# Substitutions in a nanobody against an SMI1/KNR4 family protein

The target, a bacterial SMI1/KNR4 family protein: MPKFDLYPPELLPDGFRYPPELIDIAASGEYVPVGQWWFIDANSKAGRLAYSMRGHDGRNLIPFAKVDDGRGDVACFDGSDRSGDPVVLMLVLDESGRSYSYRNFQEWMKAEAVNS

The starting nanobody, numbered sequentially along its chain: QVQLVESGGGLVQPGGSLRLSCAASGFISSISIMNWVRQPPGKGLEWVSGISLATGFTVYADSVEGRFTIIRDNDKKMVYLQMTSLKTEDTAVYYCAKDLLAFEGIPPNSRFHEGQGTQVTVSS

Co-folded model of the target and the binder:
């Protein structure tokens, strides 16, 4: 079944740390979508494309998941967050005007798991 | 509403070339991602290539890298797929799709094409 890697340290902002729960999911070798969200494999074509867009709007984003429910949004961490429990910010690819965020990874997982 | 219309398909011999076109009508965001996907006869959808309209960054499936080139023309609202060195396994209906991040192993519940597609047949 599909696995995913996280971006390596050399591609990450200074002081940024992934949430421990995401690190555990990636290390487990088990790929389980959160609702209709899929975790982005950093070594994949999707991972490379998402990374290329991380700073387009002036934010320092670290992509980690994409949704397949018609929205097309990319979930990212705030790369400037050094707490080890970073805020989740959305890269919205359309011009809908949607802007939404989650306090951290766990809140994103909880909220988006029920969107089916 | 954005409507996407594929064209340029046809019958070619192995080793041949074709250029597919994707014409967009309506609004496309400057940060949209445009993609080509294909469906071989009797098989599921297979992602082929993607391009960021904002940055021009391109990605290709391993099976087509080096042979296919995705090209954008933002002013004309066009995306092209230049195909060369065609093989029989490239035979498929080709679709363009908006705002897909490239997939390894297309998810079963994904819906990402809106047009009727354009048929490419590679045969001797």
């Amino acid at each position: 079944m599909p696995k995913f890697d996280l971006y390596p340290p050399e591609l990450l902002p200074d002081g940024f740390r992934y949430p421990p729960e995401l690190i555990d999911i990636a290390a487990s070798g088990e790929y389980v979508p959160v609702g209709q969200w899929w975790f982005i494999d950093a070594n994949s074509k999707a991972g490379r494309l998402a990374y290329s867009m991380r700073g387009h709007d002036g934010r320092n984003l670290i992509p980690f998941a994409k949704v397949d429910d018609g929205r097309g949004d990319v979930a990212c961490f705030d790369g400037s967050d050094r707490s080890g429990d970073p805020v989740v910010l959305m890269l919205v690819l359309d011009e809908s005007g949607r802007s939404y965020s989650y306090r951290n990874f766990q809140e994103w997982m909880k909220a988006e798991a029920v969107n089916s | 509403q954005v409507q996407l219309v594929e064209s340029g398909g046809g019958l070619v011999q192995p080793g041949g070339s074709l250029r597919l076109s994707c014409a967009a009508s309506g609004f496309i965001s400057s940060i949209s991602i445009m993609n080509w996907v294909r469906q071989p006869p009797g098989k599921g959808l297979e992602w082929v290539s993607g391009i960021s309209l904002a940055t021009g960054f391109t990605v290709y499936a391993d099976s087509v890298e080096g042979r296919f080139t995705i090209i954008r023309d933002n002013d004309k609202k066009m995306v092209y797929l230049q195909m060369t060195s065609l093989k029989t396994e490239d035979t498929a209906v080709y679709y363009c799709a908006k705002d897909l991040l490239a997939f390894e192993g297309i998810p079963p519940n994904s819906r990402f094409h809106e047009g009727q597609g354009t048929q490419v047949t590679v045969s001797s």

All structures and outcomes here are computed predictions, and none has been tested by experiment.

## Pro107 to Glu

Changing binder Pro107 to Glu leaves the ranking about level, so the starting design remains the incumbent. The proline only grazes target Trp38 and Asp68, and the glutamate finds no lasting partner, suggesting a peripheral position.

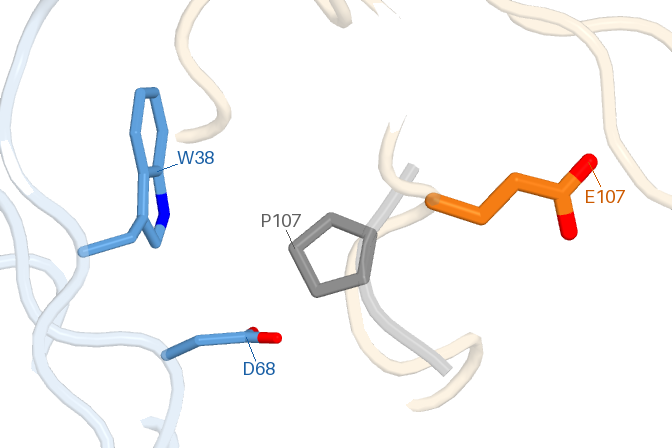
Pro107 to Glu near target Trp38 and Asp68, with the old side chain gray, the new one orange and target residues blue. In every panel, a dashed line is a polar contact in that particular model; a bond that most other predictions lack is treated as absent in the text.

## Ile31 to Trp and Val59 to Asp

With Ile31 to Trp and Val59 to Asp, the variant ranks far worse. In the incumbent, Ile31 rests against target His56 and Leu93, and Val59 against Lys45 and Leu49 of the target helix. The variant has no reliable placement. Excess bulk at 31 or a charge beside Leu49 could be responsible.

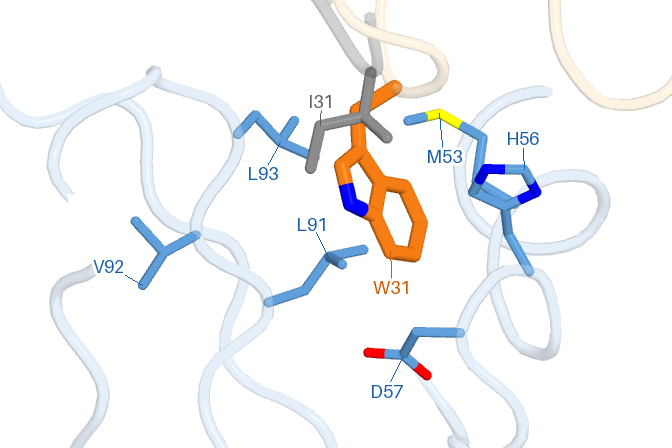
Ile31 to Trp near target Met53, His56 and Leu93.

## Phe27 to Lys, Ser32 to Glu, Ser52 to Ile and Leu101 to Tyr

Predicted affinity is far lower for Phe27 to Lys, Ser32 to Glu, Ser52 to Ile and Leu101 to Tyr together. Originally, Phe27 meets target Glu95, Leu101 nestles among target Leu49, Ala50, Lys66 and Val74, and both serines make marginal contact. No dependable complex emerges, and the effects cannot be separated.

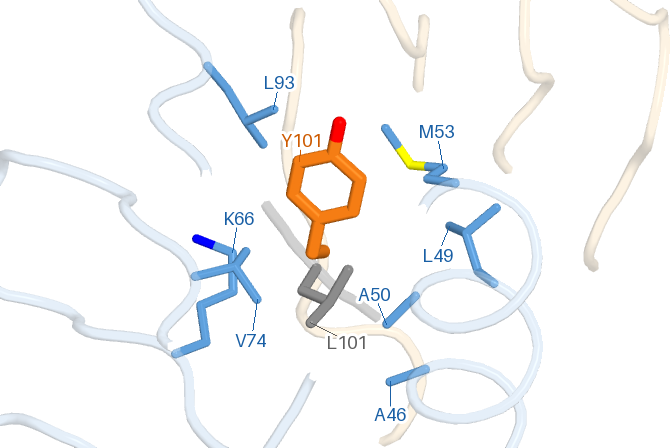
Leu101 to Tyr among target Leu49, Ala50, Lys66 and Val74.

## Ala102 to Ser and Phe112 to Tyr

Ala102 to Ser with Phe112 to Tyr roughly ties with the incumbent, which stays. Ala102 lies against target Lys45 and Ala46, whereas the serine merely brushes Trp38 and Asp68. Binder Phe103 moves from target Lys66 to Lys45, perhaps compensating. Position 112 makes no persistent contact in either form.

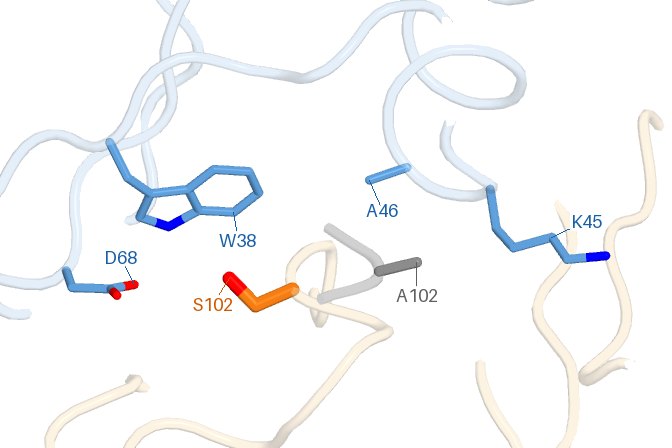
Ala102 to Ser near target Trp38, Lys45, Ala46 and Asp68.

## Thr55 to Tyr and Phe57 to Arg

The pairing of Thr55 to Tyr and Phe57 to Arg comes out far behind in the prediction. Thr55 skims target Ser52, while Phe57 covers Arg48, Leu49 and Ser52 on the helix. The variant's position is uncertain, but replacing an aromatic ring with a positive charge beside Arg48 is a plausible liability, as is enlarging residue 55.

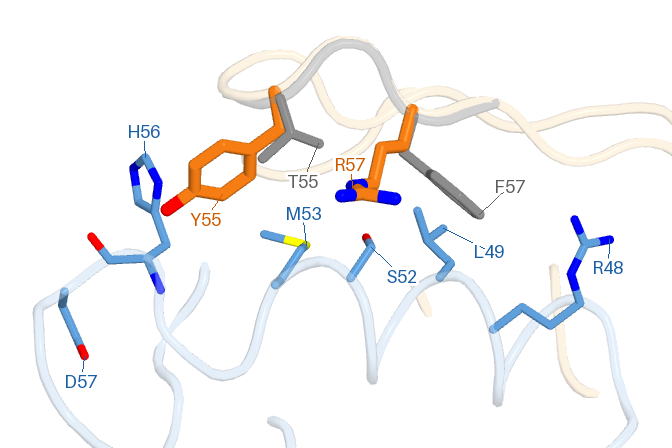
Phe57 to Arg and Thr55 to Tyr, overlaid on the earlier pose near target Arg48, Leu49 and Ser52.

## Val59 to Tyr

Val59 to Tyr alone is inferior by the score. Valine fits against target Lys45 and Leu49, and with tyrosine the binder cannot be placed securely. The site may suit only a compact, nonpolar side chain.

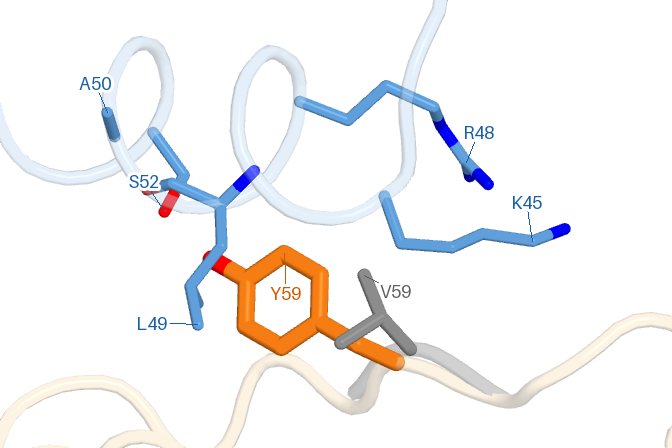
Val59 to Tyr, overlaid on the earlier pose near target Lys45, Arg48 and Leu49.

## Thr55 to Ser

Thr55 to Ser ranks better, and this variant becomes the incumbent. Where threonine only skims target Ser52, serine settles against His56. Farther away, binder Leu100 engages target Trp38, Ala46 and Lys66, while Leu101 releases Leu49 and Lys66, and binder Glu65 loses its salt bridge to target Lys45. Removing a methyl group apparently lets the nanobody seat differently.

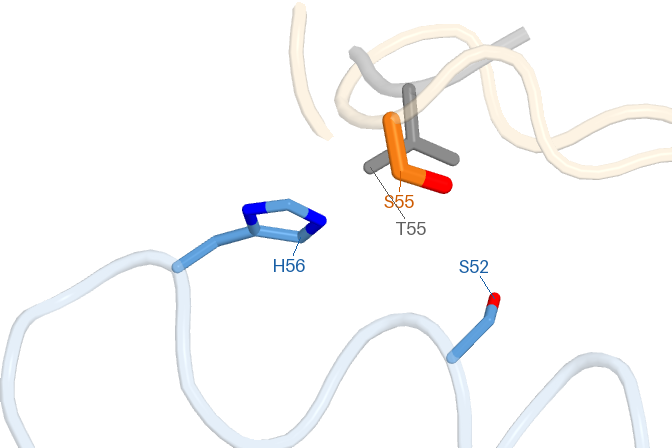
Thr55 to Ser beside target Ser52 and His56.

## Gly50 to Glu and Val59 to Gln

Gly50 to Glu plus Val59 to Gln gives much lower predicted affinity. Gly50 lies at the edge of target Leu49, and Val59 contacts Lys45, Arg48 and Leu49. No convincing arrangement is found, possibly because longer, polar side chains crowd this leucine.

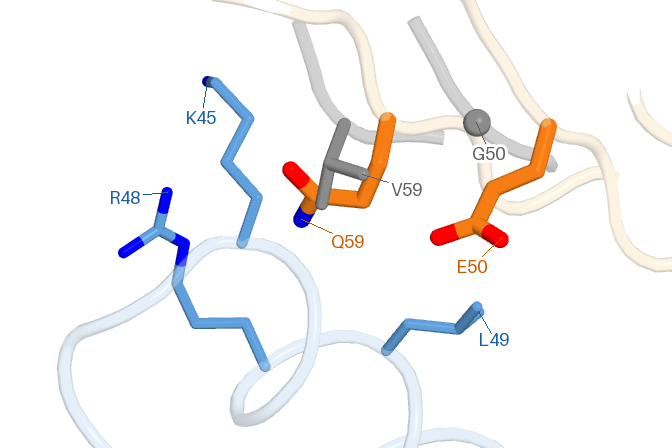
Gly50 to Glu and Val59 to Gln near target Lys45, Arg48 and Leu49.

## Ser52 to Lys, Ser55 to Arg, Leu101 to Tyr and Pro107 to Ala

Combining Ser52 to Lys, Ser55 to Arg, Leu101 to Tyr and Pro107 to Ala ranks far worse. In the incumbent, Ser55 leans on target His56, and the others touch the target lightly. Long cationic side chains may fit poorly against the helix, but the variant's geometry is too uncertain to assign a cause.

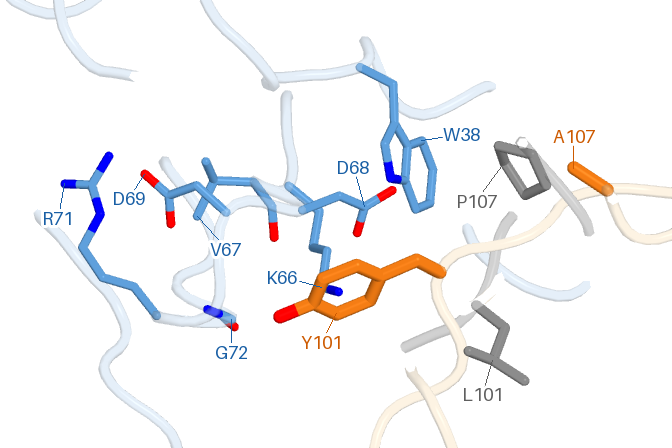
Leu101 to Tyr and Pro107 to Ala, overlaid on the earlier pose near target Trp38, Lys66 and Asp68.

## Ile31 to Leu and Ser55 to Thr

Ile31 to Leu with Ser55 to Thr falls behind in the prediction. Residue 31 shifts from target Leu93 to His56, and residue 55 exchanges His56 for a hydrogen bond to target Ser52. Binder Leu100 loses target Trp38, Ala46 and Lys66, which may outweigh the new bond.

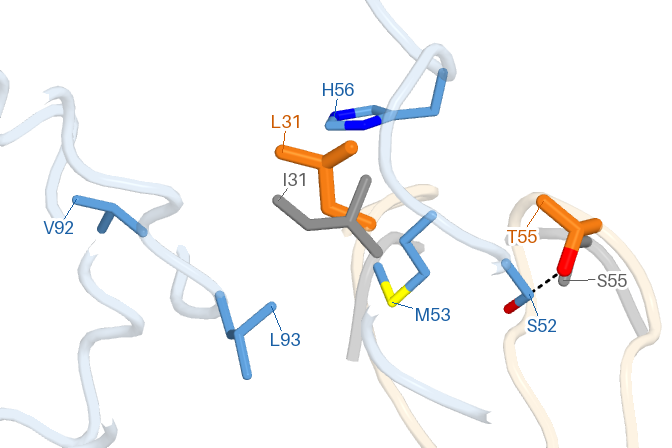
Ile31 to Leu and Ser55 to Thr near target Ser52, His56 and Leu93.

## Gly105 to Arg

By the score, Gly105 to Arg is far inferior. Glycine has no stable contact, whereas arginine lies against target Trp38, and binder Leu100 leaves Trp38, Ala46 and Lys66. The arginine may compete for the tryptophan, or the loop may need glycine's flexibility.

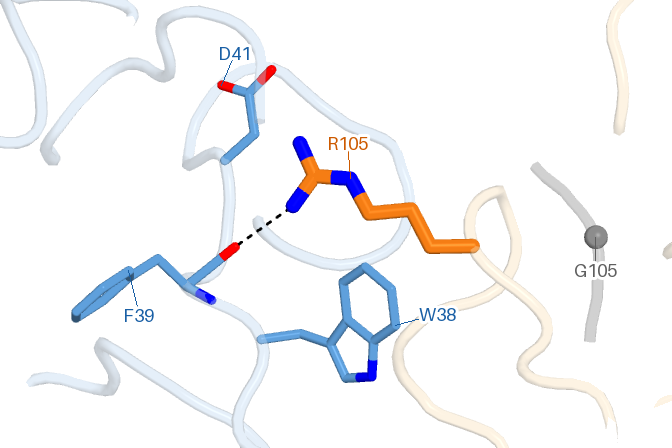
Gly105 to Arg near target Trp38, Phe39 and Asp41, with the old binder overlaid on the new pose.

## Ile33 to His

Predicted affinity drops sharply with Ile33 to His. Isoleucine sits on target Leu49 and Met53, and the histidine variant has no trustworthy placement. A polar ring probably matches this greasy face of the helix poorly.

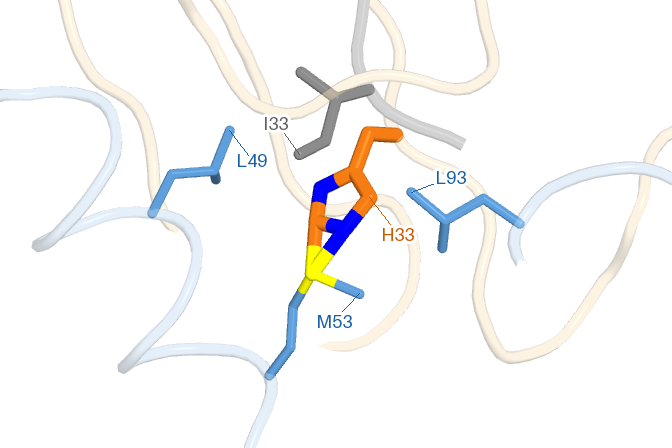
Ile33 to His near target Leu49, Met53 and Leu93.

## Phe27 to Tyr and Leu101 to Met

The variant carrying Phe27 to Tyr and Leu101 to Met ranks far worse. Either ring at 27 meets target Glu95. Leu101 only grazes target Trp38 and Ala46, but methionine reaches Ala50, Met53 and Lys66, while binder Leu100 loses Trp38 and Ala46. The gain at 101 may come at its neighbor's expense.

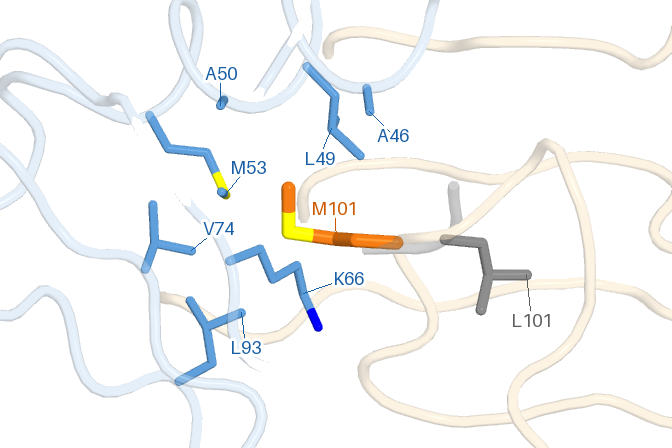
Leu101 to Met among target Ala50, Met53 and Lys66.

## Ser55 to Thr, Ala102 to Ser, Glu104 to Asp and Phe112 to Met

Together, Ser55 to Thr, Ala102 to Ser, Glu104 to Asp and Phe112 to Met lower the predicted affinity. Residue 102 keeps target Trp38, and 104 and 112 remain unengaged. Residue 55 leaves target His56, and binder Leu100 again loses its packing. This resembles a reversal of the gain from Ser55, although the cause is not isolated.

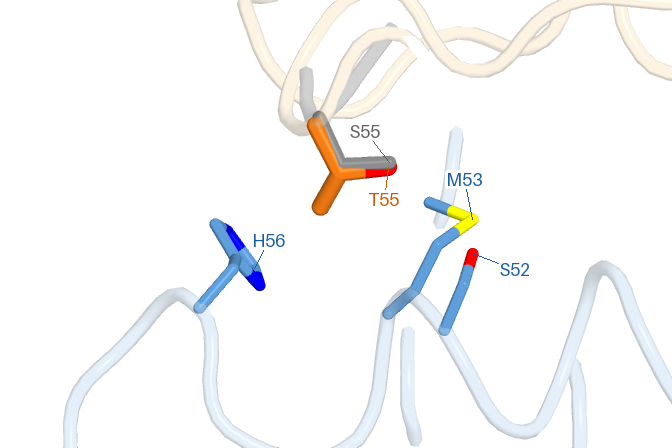
Ser55 to Thr near target Ser52, Met53 and His56.

## Ser29 to Pro, Ile33 to Asn, Ser55 to Phe and Asp99 to Arg

Ser29 to Pro, Ile33 to Asn, Ser55 to Phe and Asp99 to Arg put the variant far behind in the prediction. The original residues meet, respectively, target Leu93, the Leu49 and Met53 patch, His56 and, faintly, Lys66. No reliable complex results. Polarity at 33 and bulk at 55 are among several possible causes.

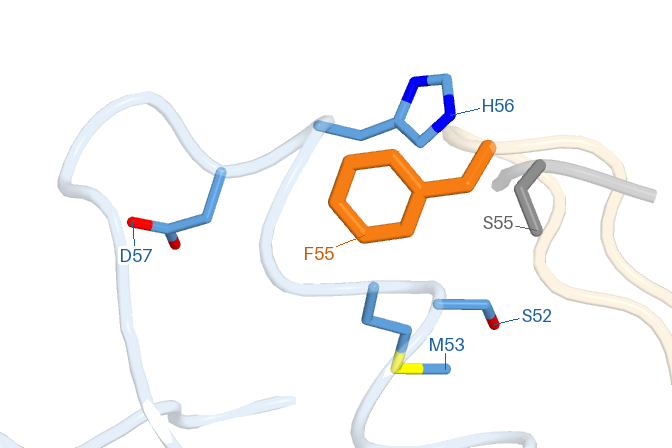
Ser55 to Phe near target Ser52, His56 and Asp57.

## Ile33 to Val, Ser55 to Thr, Glu104 to Asp and Arg111 to Leu

Ile33 to Val, Ser55 to Thr, Glu104 to Asp and Arg111 to Leu are jointly superior by the score, and all pass into the new incumbent. Valine retains target Leu49 and Met53, and binder Ser52 now reaches Met53 too. Thr55 has only a light hold on target Ser52 and His56, while 104 and 111 lack steady contacts before and after. The shorter side chain at 33 may allow a closer fit.

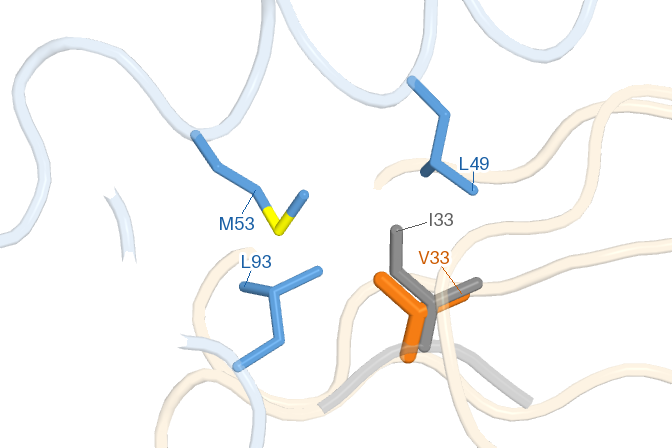
Ile33 to Val near target Leu49, Met53 and Leu93.

## Val33 to Ile

Reverting Val33 to Ile ranks far worse, isolating valine's importance in this background. Both residues contact target Leu49 and Met53. With isoleucine, however, binder Asp99 loses its salt bridge to target Lys66, and Leu100 leaves target Ala46 and Leu49. One extra carbon seems enough to shift the neighboring loop.

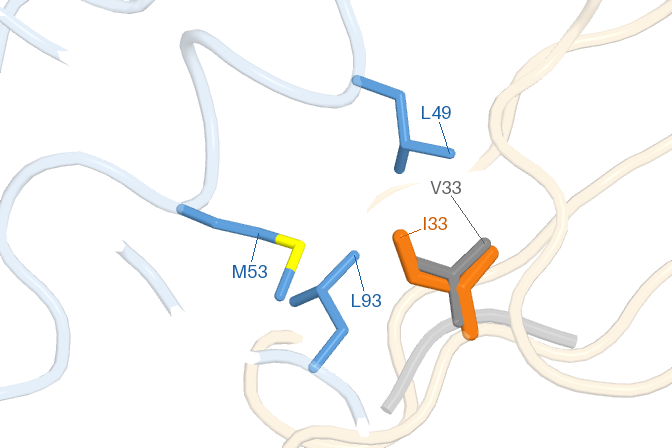
Val33 to Ile near target Leu49, Met53 and Leu93.

## Ser52 to Asp and Thr55 to Ser

Predicted affinity is higher with Ser52 to Asp and Thr55 to Ser, and both are kept. Binder Ser52 contacts target Met53; aspartate preserves this and adds packing and hydrogen bonds with target Ser52 and His56. Its short carboxylate appears well matched to their hydroxyl and imidazole groups. Residue 55 touches the same pair lightly in either form, and its share of the gain is unresolved.

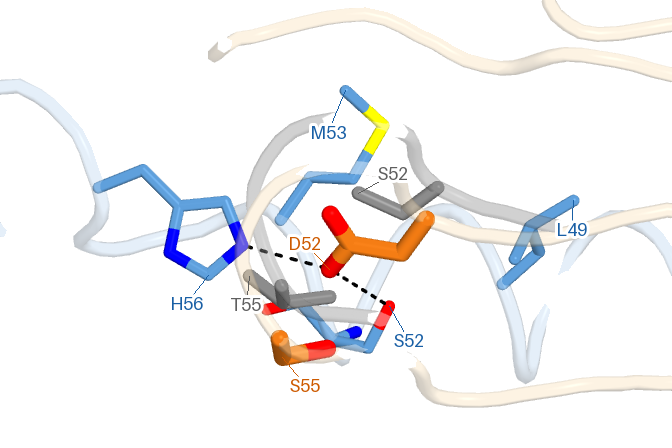
Ser52 to Asp and Thr55 to Ser near target Ser52, Met53 and His56.

## Ile51 to Leu, Asp52 to Asn, Leu100 to Arg and Leu101 to Phe

Ile51 to Leu, Asp52 to Asn, Leu100 to Arg and Leu101 to Phe together rank far worse. Residue 51 stays marginal, and Asn52 bonds to target Ser52 but loses His56. Arg100 gives up leucine's contacts with target Ala46, Leu49 and Lys66, and binder Asp99 loses its salt bridge. Phe101 spreads across target Leu49, Ala50, Lys66, Val74 and Leu93, apparently without making up the losses.

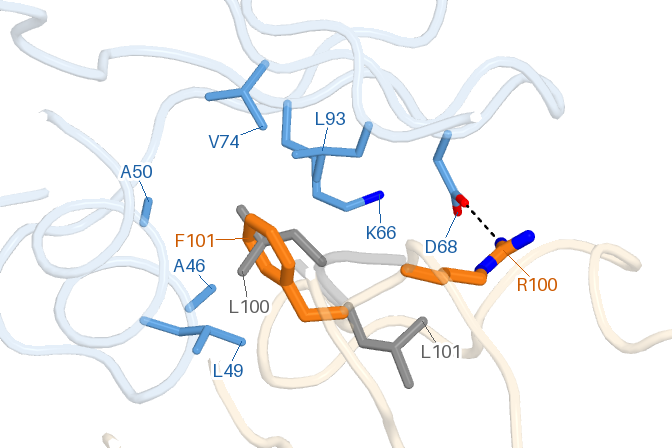
Leu100 to Arg and Leu101 to Phe near target Ala46, Leu49, Lys66 and Val74.

## The resulting design and what the target favors

The best design ranks far better than the start and carries Ile33 to Val, Ser52 to Asp, Thr55 to Ser, Glu104 to Asp and Arg111 to Leu.

Its sequence: QVQLVESGGGLVQPGGSLRLSCAASGFISSISVMNWVRQPPGKGLEWVSGIDLASGFTVYADSVEGRFTIIRDNDKKMVYLQMTSLKTEDTAVYYCAKDLLAFDGIPPNSLFHEGQGTQVTVSS

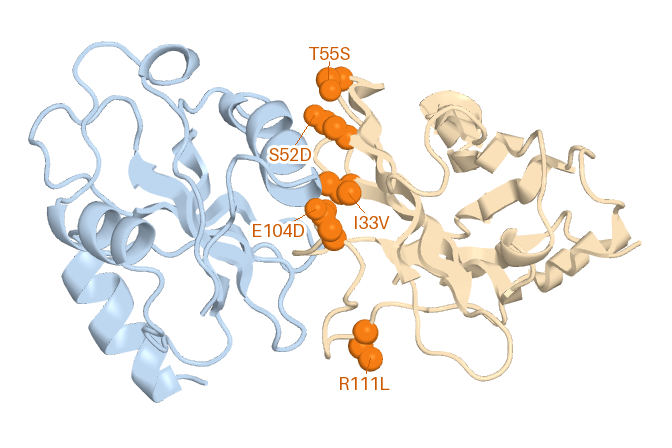
The final complex, with the target pale blue, the binder pale orange and side chains that differ from the start as orange spheres.

The confidently predicted interface centers on the target helix. The predictions favor nonpolar side chains of closely matched size along it: binder Val33 on target Met53, aromatic Phe57 and compact Val59 around Arg48 and Leu49, and Leu100 among Ala46, Leu49 and Lys66. Near target Ser52 and His56, they favor a short hydrogen bond acceptor, Asp52, with a small residue at 55. Salt bridges frame this core, joining binder Asp62, Lys98 and Asp99 to target Lys45, Glu95 and Lys66, respectively, though none is tested in isolation.

The predictions disfavor larger or polar residues at 33 and 59, arginine at 105, and combinations that put bulk at 55 or replace Leu101. Added contacts are a poor guide by themselves: every variant that pulls Leu100 away from target Ala46 ranks worse, whatever it gains elsewhere.